# Side-chain replacements in a nanobody modelled against an archaeal acylphosphatase

The starting design was a 112-residue nanobody, modelled against a largely helical patch of an archaeal acylphosphatase. All structures were computed, and every change in binding reflects a prediction model's assessment of the interface rather than a measurement.

Target sequence: MKLKITITGPKVQGVGYRPYLAELAMRLALRGFEVYNEGDDAVVALLESDDLRVKEFFKLATLERPSLALVDNVKSEDFTGDVMPLWQFASINSATQMNREIPILLEMRDDIKGLREDIQPGLAVQLGQVQADIRAIKSRLGMP

Starting nanobody, numbered sequentially: EVQLVESGGGLVQAGGSLRLSCVASGITFSTNALAWYRQPPGNERDWVATIHQGKAVYADSVKGRFTVSRDNAKNTLYLQMNSLEPEDTATYYCWDFDSDIWGQGTLVTVSS

Folding the sequences together gives this model.
């Protein structure tokens, strides 16, 4: 069974939803799993497994959520595309978690890059100060 | 008949170490994605670690303390558990992704 789950709401991105759903997929030992942000207001999960595990995942995704999430809707639809094998997703997710743990400081740099592209000019001065601090800390974490 | 058999569980004091083994029969592990799971008493089963083609990934709760490995010649998956904590008390299960087969589990009890 392949399923696409879309979680929509005013606060579903940046609240730990993707790690939350990934942990659930690992716990249920799905055959395949992918998760990504879509637009500004949605998180999408692609599942592949037997019917029982897919239905259990969907049930838990409708009943539980990260504590900071504000969810309007959780819906599912049939999916016919490819879904990444769970072991491959686990390797990619682990690399993402390492980047998240080591770089509170590197994640701040990526946030600053996103802010330069997407955000109001009023934050530009504060970003300059943070970039200087990130450069100092990068010498501690891994040169360069 | 395909079977996975875990062994090496037992009682250990906090801060101690233990090595679990999972031996397969009826299948060969050489290319399989393999995993360790655990179920604490009265709780849901949790993922611990996965290994595929020599690359290992770990749950955050065990990173730096646990090491998963495999010996293809012995058709065996290992879990080296160091710096054990009472929260590591669980029944540990071996899982083969390719066959979707589980072992019967081995109990690890960590006393304070």
């Amino acid at each position: 069974m392949k399923l696409k789950i879309t979680i929509t709401g005013p606060k579903v991105q940046g609240v730990g939803y993707r790690p939350y759903l990934a942990e659930l997929a690992m716990r249920l030992a799905l055959r395949g799993f992918e998760v990504y942000n879509e637009g500004d207001d949605a998180v999408v999960a692609l599942l592949e497994s037997d019917d029982l595990r897919v239905k259990e995942f969907f049930k838990l995704a409708t009943l539980e959520r990260p504590s900071l999430a504000l969810v309007d809707n959780v819906k599912s639809e049939d999916f016919t595309g490819d879904v990444m094998p769970l072991w491959q997703f686990a390797s990619i997710n682990s690399a993402t978690q390492m980047n998240r743990e080591i770089p509170i400081l590197l994640e701040m740099r990526d946030d600053i890059k996103g802010l330069r592209e997407d955000i109001q000019p009023g934050l530009a001065v504060q970003l300059g100060q943070v970039q200087a601090d990130i450069r100092a800390i990068k010498s501690r974490l891994g040169m360069p | 008949e395909v079977q996975l058999v875990e062994s090496g569980g037992g009682l250990v004091q906090a801060g101690g170490s233990l090595r679990l083994s999972c031996v397969a029969s009826g299948i060969t592990f050489s290319t399989n994605a393999l995993a360790w799971y655990r179920q604490p008493p009265g709780n849901e089963r949790d993922w611990v670690a996965t290994i595929h083609q020599g690359k290992a990934v770990y749950a955050d709760s065990v990173k730096g303390r646990f090491t998963v490995s495999r010996d293809n010649a012995k058709n065996t998956l290992y879990l080296q558990m160091n710096s054990l904590e009472p929260e590591d008390t669980a029944t540990y299960y071996c899982w083969d992704f390719d066959s979707d087969i589980w072992g019967q589990g081995t109990l690890v009890t960590v006393s304070s």

The nanobody's Ala33 (CDR1), His52 (CDR2) and Phe97 (CDR3) surrounded target Trp87, while its Val57 lay against target Ala90, Ser91 and Ser94. In CDR3, Trp95 touched target Ala29 and Leu86, and Asp100 formed salt bridges with target Arg31 and Arg53. Framework residues Tyr37, Glu44, Trp47 and Trp102 met the target's Met26, Arg27 and Ala29.

Each mutant was made from, and compared with, the best design so far.

## 1. Position 52

With leucine in place of His52 in CDR2, predicted binding was much weaker. The histidine had rested against target Trp87, and the mutant could not be placed reliably. A flat, polar ring may suit that indole better than a branched aliphatic group.

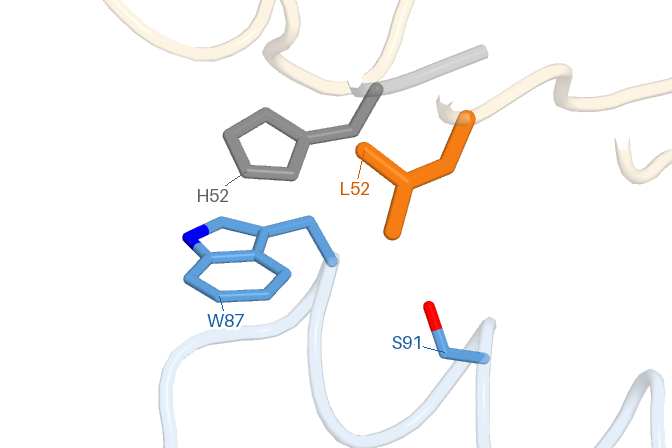
Leucine in place of His52 near target Trp87 and Ser91, with the old side chain gray, the new one orange and target residues blue. Here and below, any dashes link polar atoms that lie close in one sampled model; the text follows the consensus of the predictions, so the two can differ.

## 2. Position 95

Leucine in place of Trp95 in CDR3 was predicted to be strongly deleterious. No dependable binding arrangement emerged, perhaps because leucine was too small to span target Ala29 and Leu86 as tryptophan had.

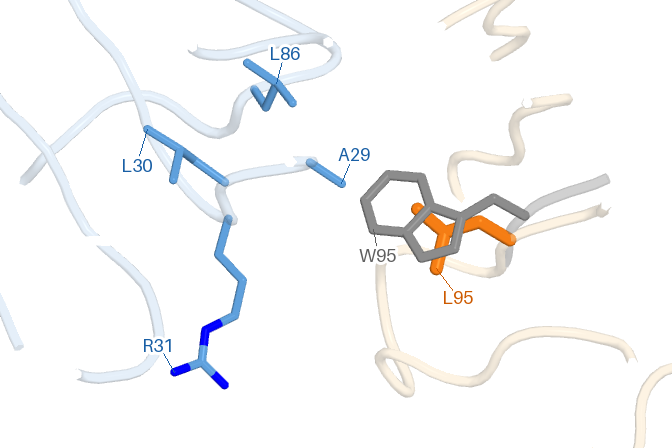
Leucine in place of Trp95, with target Ala29, Leu30, Arg31 and Leu86.

## 3. Position 50

Valine in place of Thr50 in CDR2 was predicted to bind better, and was carried forward. Threonine had only grazed target Met26 and Trp87, whereas valine settled against Trp87. Exchanging a hydroxyl for a methyl probably suited these nonpolar neighbours. Elsewhere, binder Asp46 gained contact with target Arg27, and binder Trp47 and Asp98 gained hydrogen bonds to target Glu23 and Arg31, respectively.

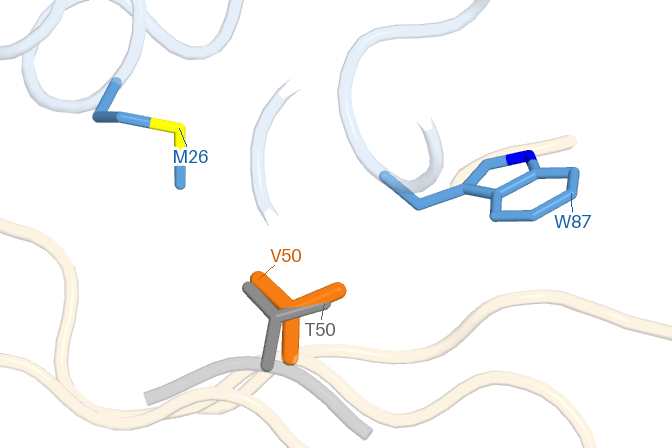
Valine in place of Thr50, with target Met26 and Trp87.

## 4. Position 97

Tryptophan in place of Phe97 in CDR3 gave higher predicted affinity and was retained. Phenylalanine had touched target Leu86 and Trp87, with its backbone hydrogen-bonded to Arg31. Tryptophan kept that bond, added one to the Arg31 backbone, and lay against Arg31, Pro85 and Trp87, suggesting a benefit from a ring able to donate a hydrogen bond. Binder Trp95 took up contact with target Leu86, while binder Lys55 lost its bond to target Ser91.

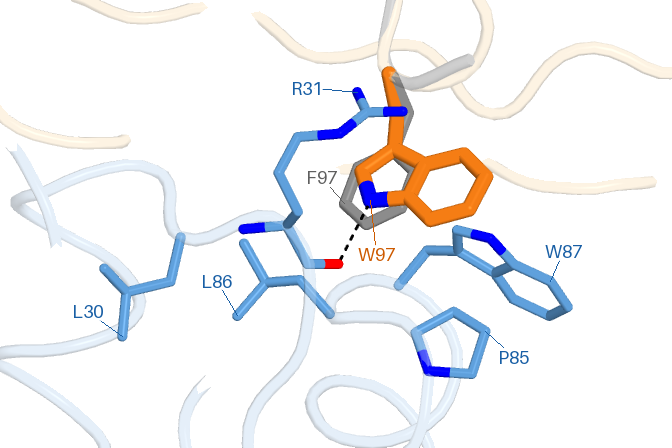
Tryptophan in place of Phe97, with target Leu30, Arg31, Pro85, Leu86 and Trp87.

## 5. Position 57

The modelled interaction became much weaker with leucine in place of Val57 in CDR2. Of valine's target partners, Ala90, Ser91 and Ser94, only Ala90 remained, and binder Val50 lost target Trp87. The longer side chain may have held CDR2 away from the helix.

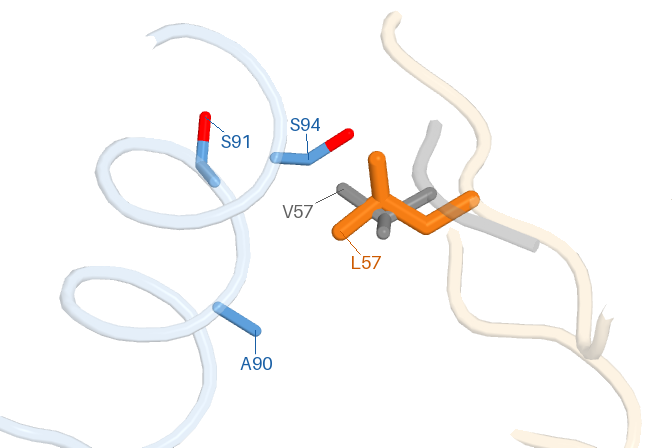
Leucine in place of Val57, with target Ala90, Ser91 and Ser94.

## 6. Position 98

Valine in place of Asp98 in CDR3 was predicted to bind far worse. The model found no convincing complex, although the aspartate had only brushed target Arg31. So slight a contact does not explain the loss.

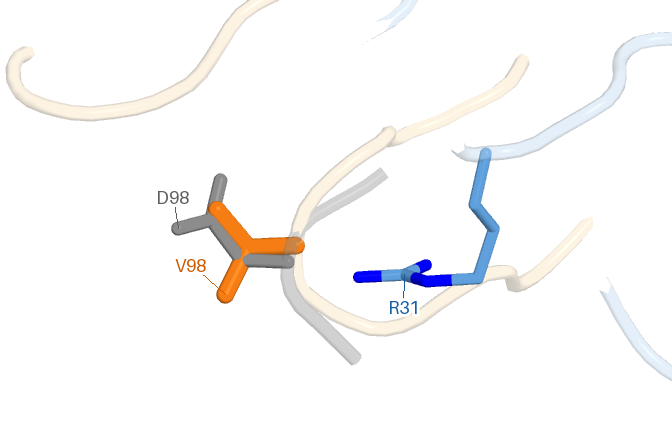
Valine in place of Asp98, with target Arg31.

## 7. Position 97

Tyrosine in place of Trp97 was predicted to be neutral, and tryptophan stayed. Tyrosine preserved the hydrogen bonding to target Arg31 and the packing against Arg31 and Trp87, consistent with either polar aromatic serving here. It gave up target Pro85, and binder Asp100 stopped packing against Arg31, at no evident cost.

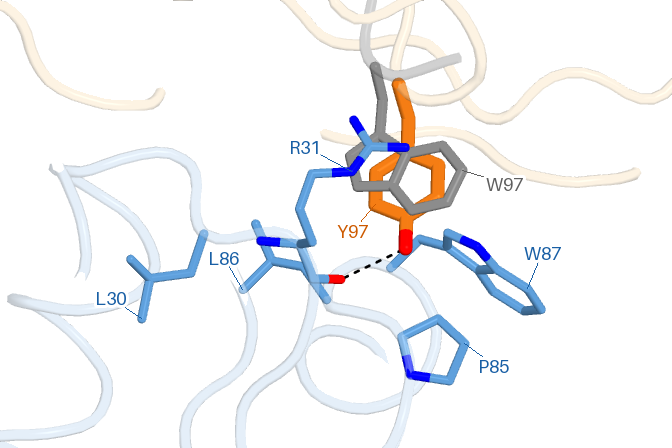
Tyrosine in place of Trp97, with target Leu30, Arg31, Pro85, Leu86 and Trp87.

## 8. Positions 57 and 100

Lysine in place of Val57, together with glycine in place of Asp100, made predicted binding much weaker. The mutant had no reliable placement. It had lost both the compact side chain against the target helix and the carboxylate pairing with target Arg31 and Arg53, so either replacement could have contributed.

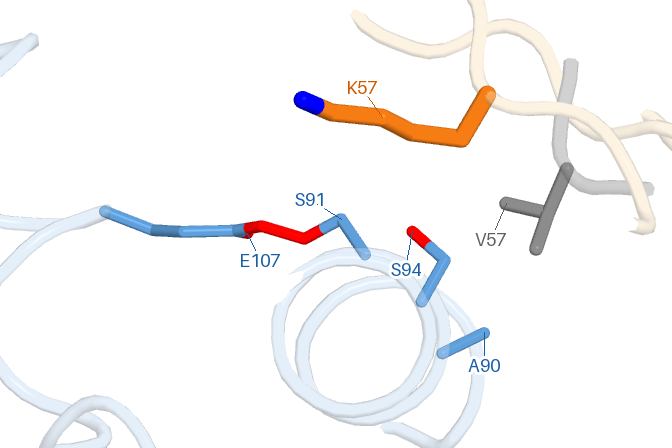
Lysine in place of Val57, with target Ala90, Ser91, Ser94 and Glu107.

## 9. Position 100

Glycine in place of Asp100, on its own, lowered predicted affinity. The salt bridges to target Arg31 and Arg53 disappeared, leaving faint contact with Arg31. Their loss apparently outweighed any relief from repulsion by nearby target Asp50. The penalty was smaller than in the preceding mutant, implicating Lys57 there too.

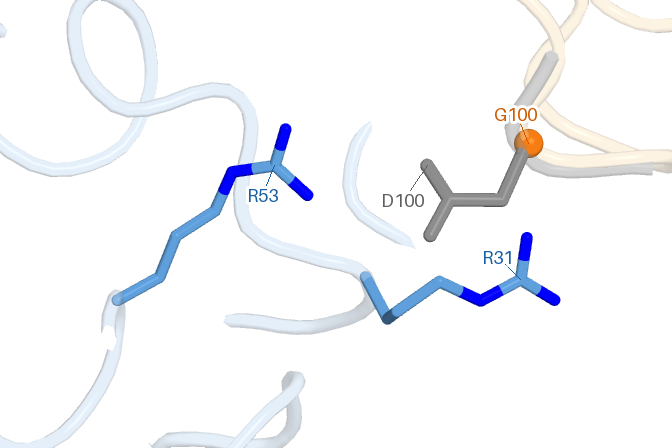
Glycine in place of Asp100, with target Arg31 and Arg53.

## 10. Position 100

With glutamate in place of Asp100, the design was predicted to bind far worse. Glutamate paired with target Arg31 but not Arg53. Binder Trp97 exchanged its hydrogen bonds to target Arg31 for one to the Leu30 backbone, and binder Trp95 lost target Leu86. Charge alone was insufficient, and the extra methylene probably displaced CDR3.

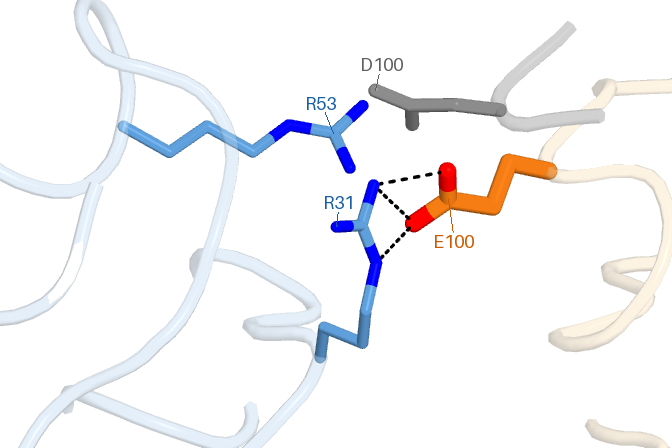
Glutamate in place of Asp100, with target Arg31 and Arg53.

## 11. Position 52

Leucine in place of His52, now alongside Val50 and Trp97, was again predicted to be strongly deleterious. Leucine reached target Ala90 and Ser91 as well as Trp87, which binder Asn32 and Gln53 also touched. However, binder Val50, Val57 and Trp95 lost target Trp87, Ala90 and Leu86, respectively. The new contacts seemed to come at the expense of a better fit.

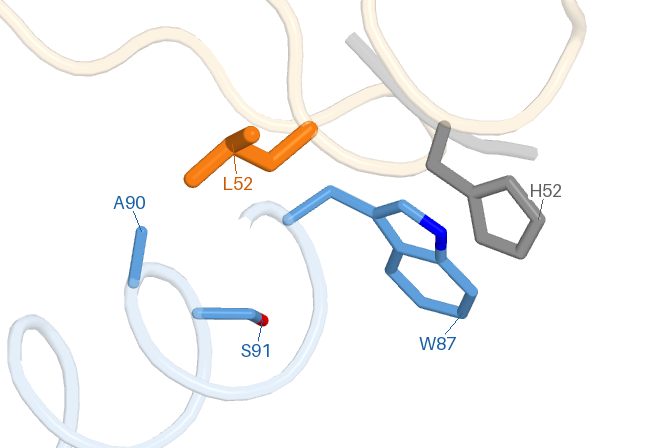
Leucine in place of His52, with target Trp87, Ala90 and Ser91.

## 12. Positions 50 and 98

Predicted affinity was far lower with proline in place of Val50 and asparagine in place of Asp98. No credible complex was obtained. Proline may have distorted the backbone facing target Trp87, and asparagine removed a charge near target Arg31, but their effects could not be separated.

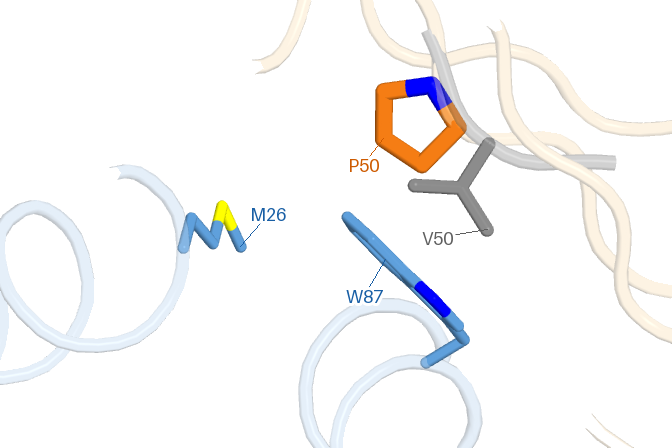
Proline in place of Val50, with target Met26 and Trp87.

## 13. Positions 57 and 100

Threonine in place of Val57, combined with proline in place of Asp100, greatly weakened the modelled interaction. Its geometry was left uncertain. Threonine added polarity at the position facing target Ala90, while proline could form no salt bridges with the target arginines. Neither could be blamed alone.

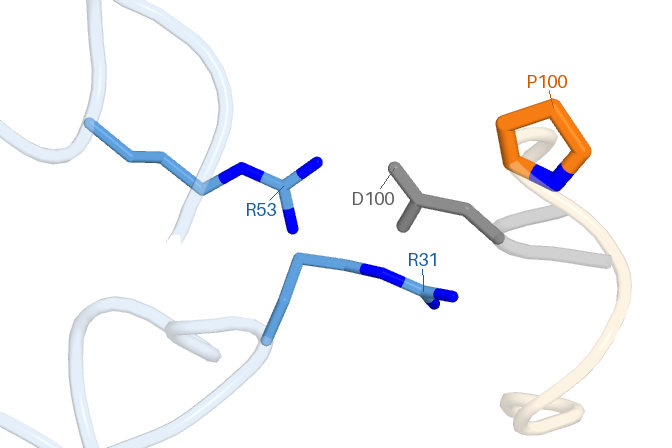
Proline in place of Asp100, overlaid on the earlier design's pose, with target Arg31 and Arg53.

## 14. Positions 52 and 100

The mutant with tyrosine in place of His52 and glutamine in place of Asp100 was predicted to bind much worse. Tyrosine still met target Trp87, and glutamine touched target Arg31 and hydrogen-bonded to Arg53, without salt bridges. The nanobody moved: its Trp97 gained target Leu86, but its Val50, Val57 and Trp95 lost Trp87, Ala90 and Leu86, respectively. Added bulk, lost charge or both may have been responsible.

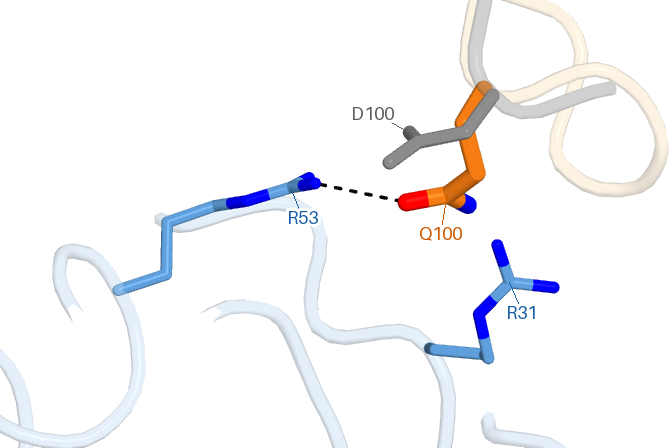
Glutamine in place of Asp100, with target Arg31 and Arg53.

## 15. Positions 50 and 54

Isoleucine in place of Val50 and glutamate in place of Gly54, both in CDR2, gave stronger predicted binding and were kept together. Isoleucine lay against target Trp87 as valine had, possibly filling the space more fully. Neither residue at position 54 made lasting contact with the target.

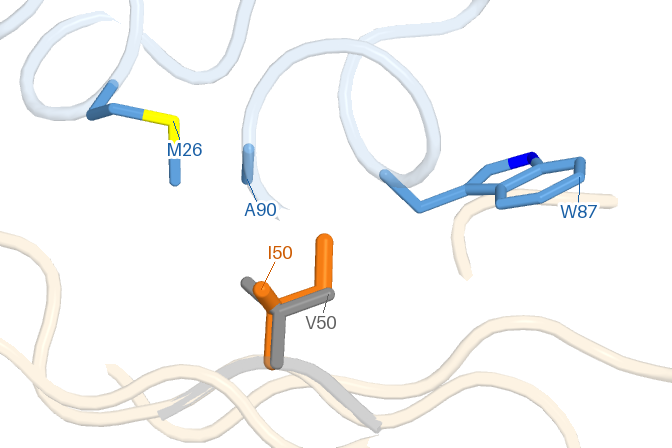
Isoleucine in place of Val50, with target Met26, Trp87 and Ala90.

## 16. Position 50

Tyrosine in place of Ile50 was predicted to bind worse. It reached target Met26 and Leu86 in addition to Trp87, yet the wider contact did not help. The site probably suited a moderate aliphatic group better than a large ring bearing a hydroxyl.

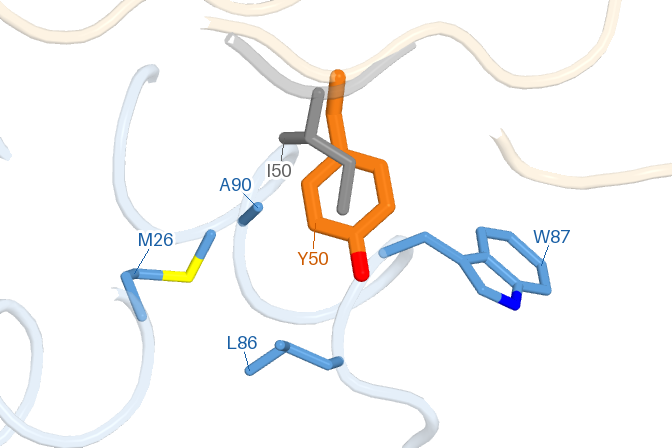
Tyrosine in place of Ile50, with target Met26, Leu86, Trp87 and Ala90.

## 17. Position 54

Glycine in place of Glu54 left predicted binding essentially unchanged, and glutamate remained. Neither engaged the target steadily, although binder Ile50 gained contact with target Met26. This reversion pointed to isoleucine as the source of the gain in mutant 15.

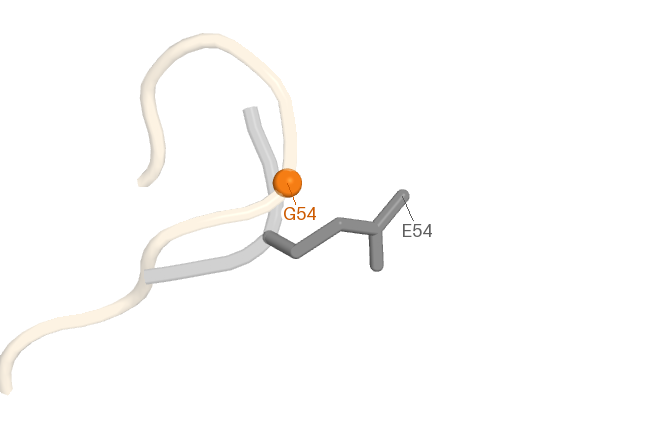
Glycine in place of Glu54, with no target residue close enough to be drawn.

## 18. Position 96

Tryptophan in place of Asp96 in CDR3 was predicted to be neutral and was not adopted. Aspartate had skimmed target Arg31, whereas tryptophan found no consistent partner, suggesting that this side chain contributed little. Binder Ile50 again picked up target Met26.

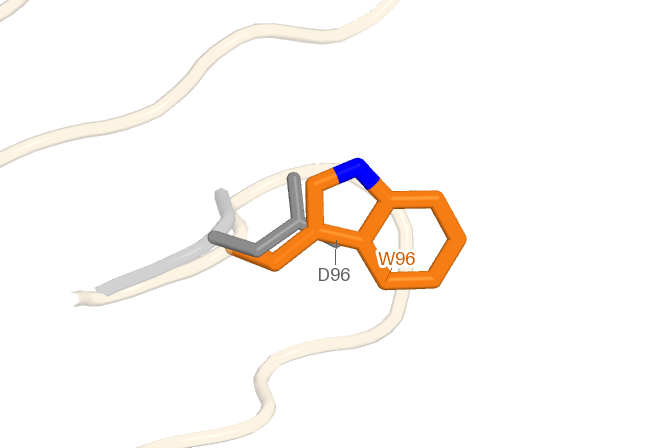
Tryptophan in place of Asp96, with no target residue close enough to be drawn.

## The final design and what the target favors

The best design overall was mutant 15, differing from the start by Ile50, Glu54 and Trp97. Its interface was modelled with confidence, and it was predicted to bind far better than the starting nanobody.

Final nanobody: EVQLVESGGGLVQAGGSLRLSCVASGITFSTNALAWYRQPPGNERDWVAIIHQEKAVYADSVKGRFTVSRDNAKNTLYLQMNSLEPEDTATYYCWDWDSDIWGQGTLVTVSS

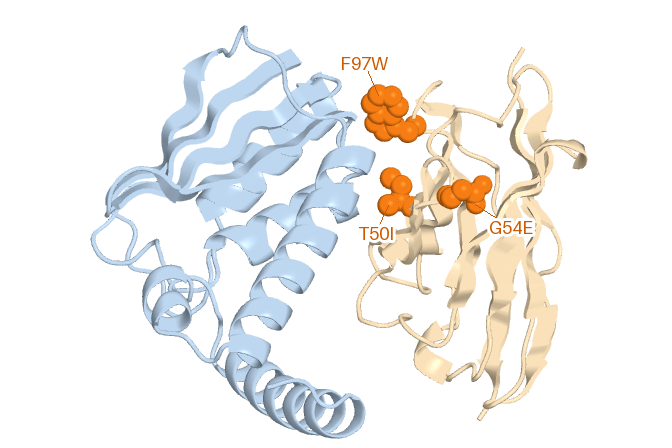
The final complex, with the target pale blue, the nanobody pale orange and side chains differing from the start as orange spheres.

The predictions favored a close fit around target Trp87, supplied by binder Ala33, His52, a branched aliphatic residue at position 50, preferably isoleucine, and tryptophan or tyrosine at position 97 that also hydrogen-bonded to the target Arg31 backbone. They favored binder Trp95 across target Ala29 and Leu86, compact Val57 against the helix at target Ala90, and short, acidic Asp100 beside target Arg31 and Arg53. Binder Asp98 was worth keeping for less clear reasons, whereas positions 54 and 96 tolerated the replacements tried.

The replacements to avoid were leucine at binder positions 52, 57 or 95, tyrosine at 50, valine at 98, and glycine or glutamate at 100. Extra contacts at one position did not raise predicted affinity when they came with the loss of neighbouring ones.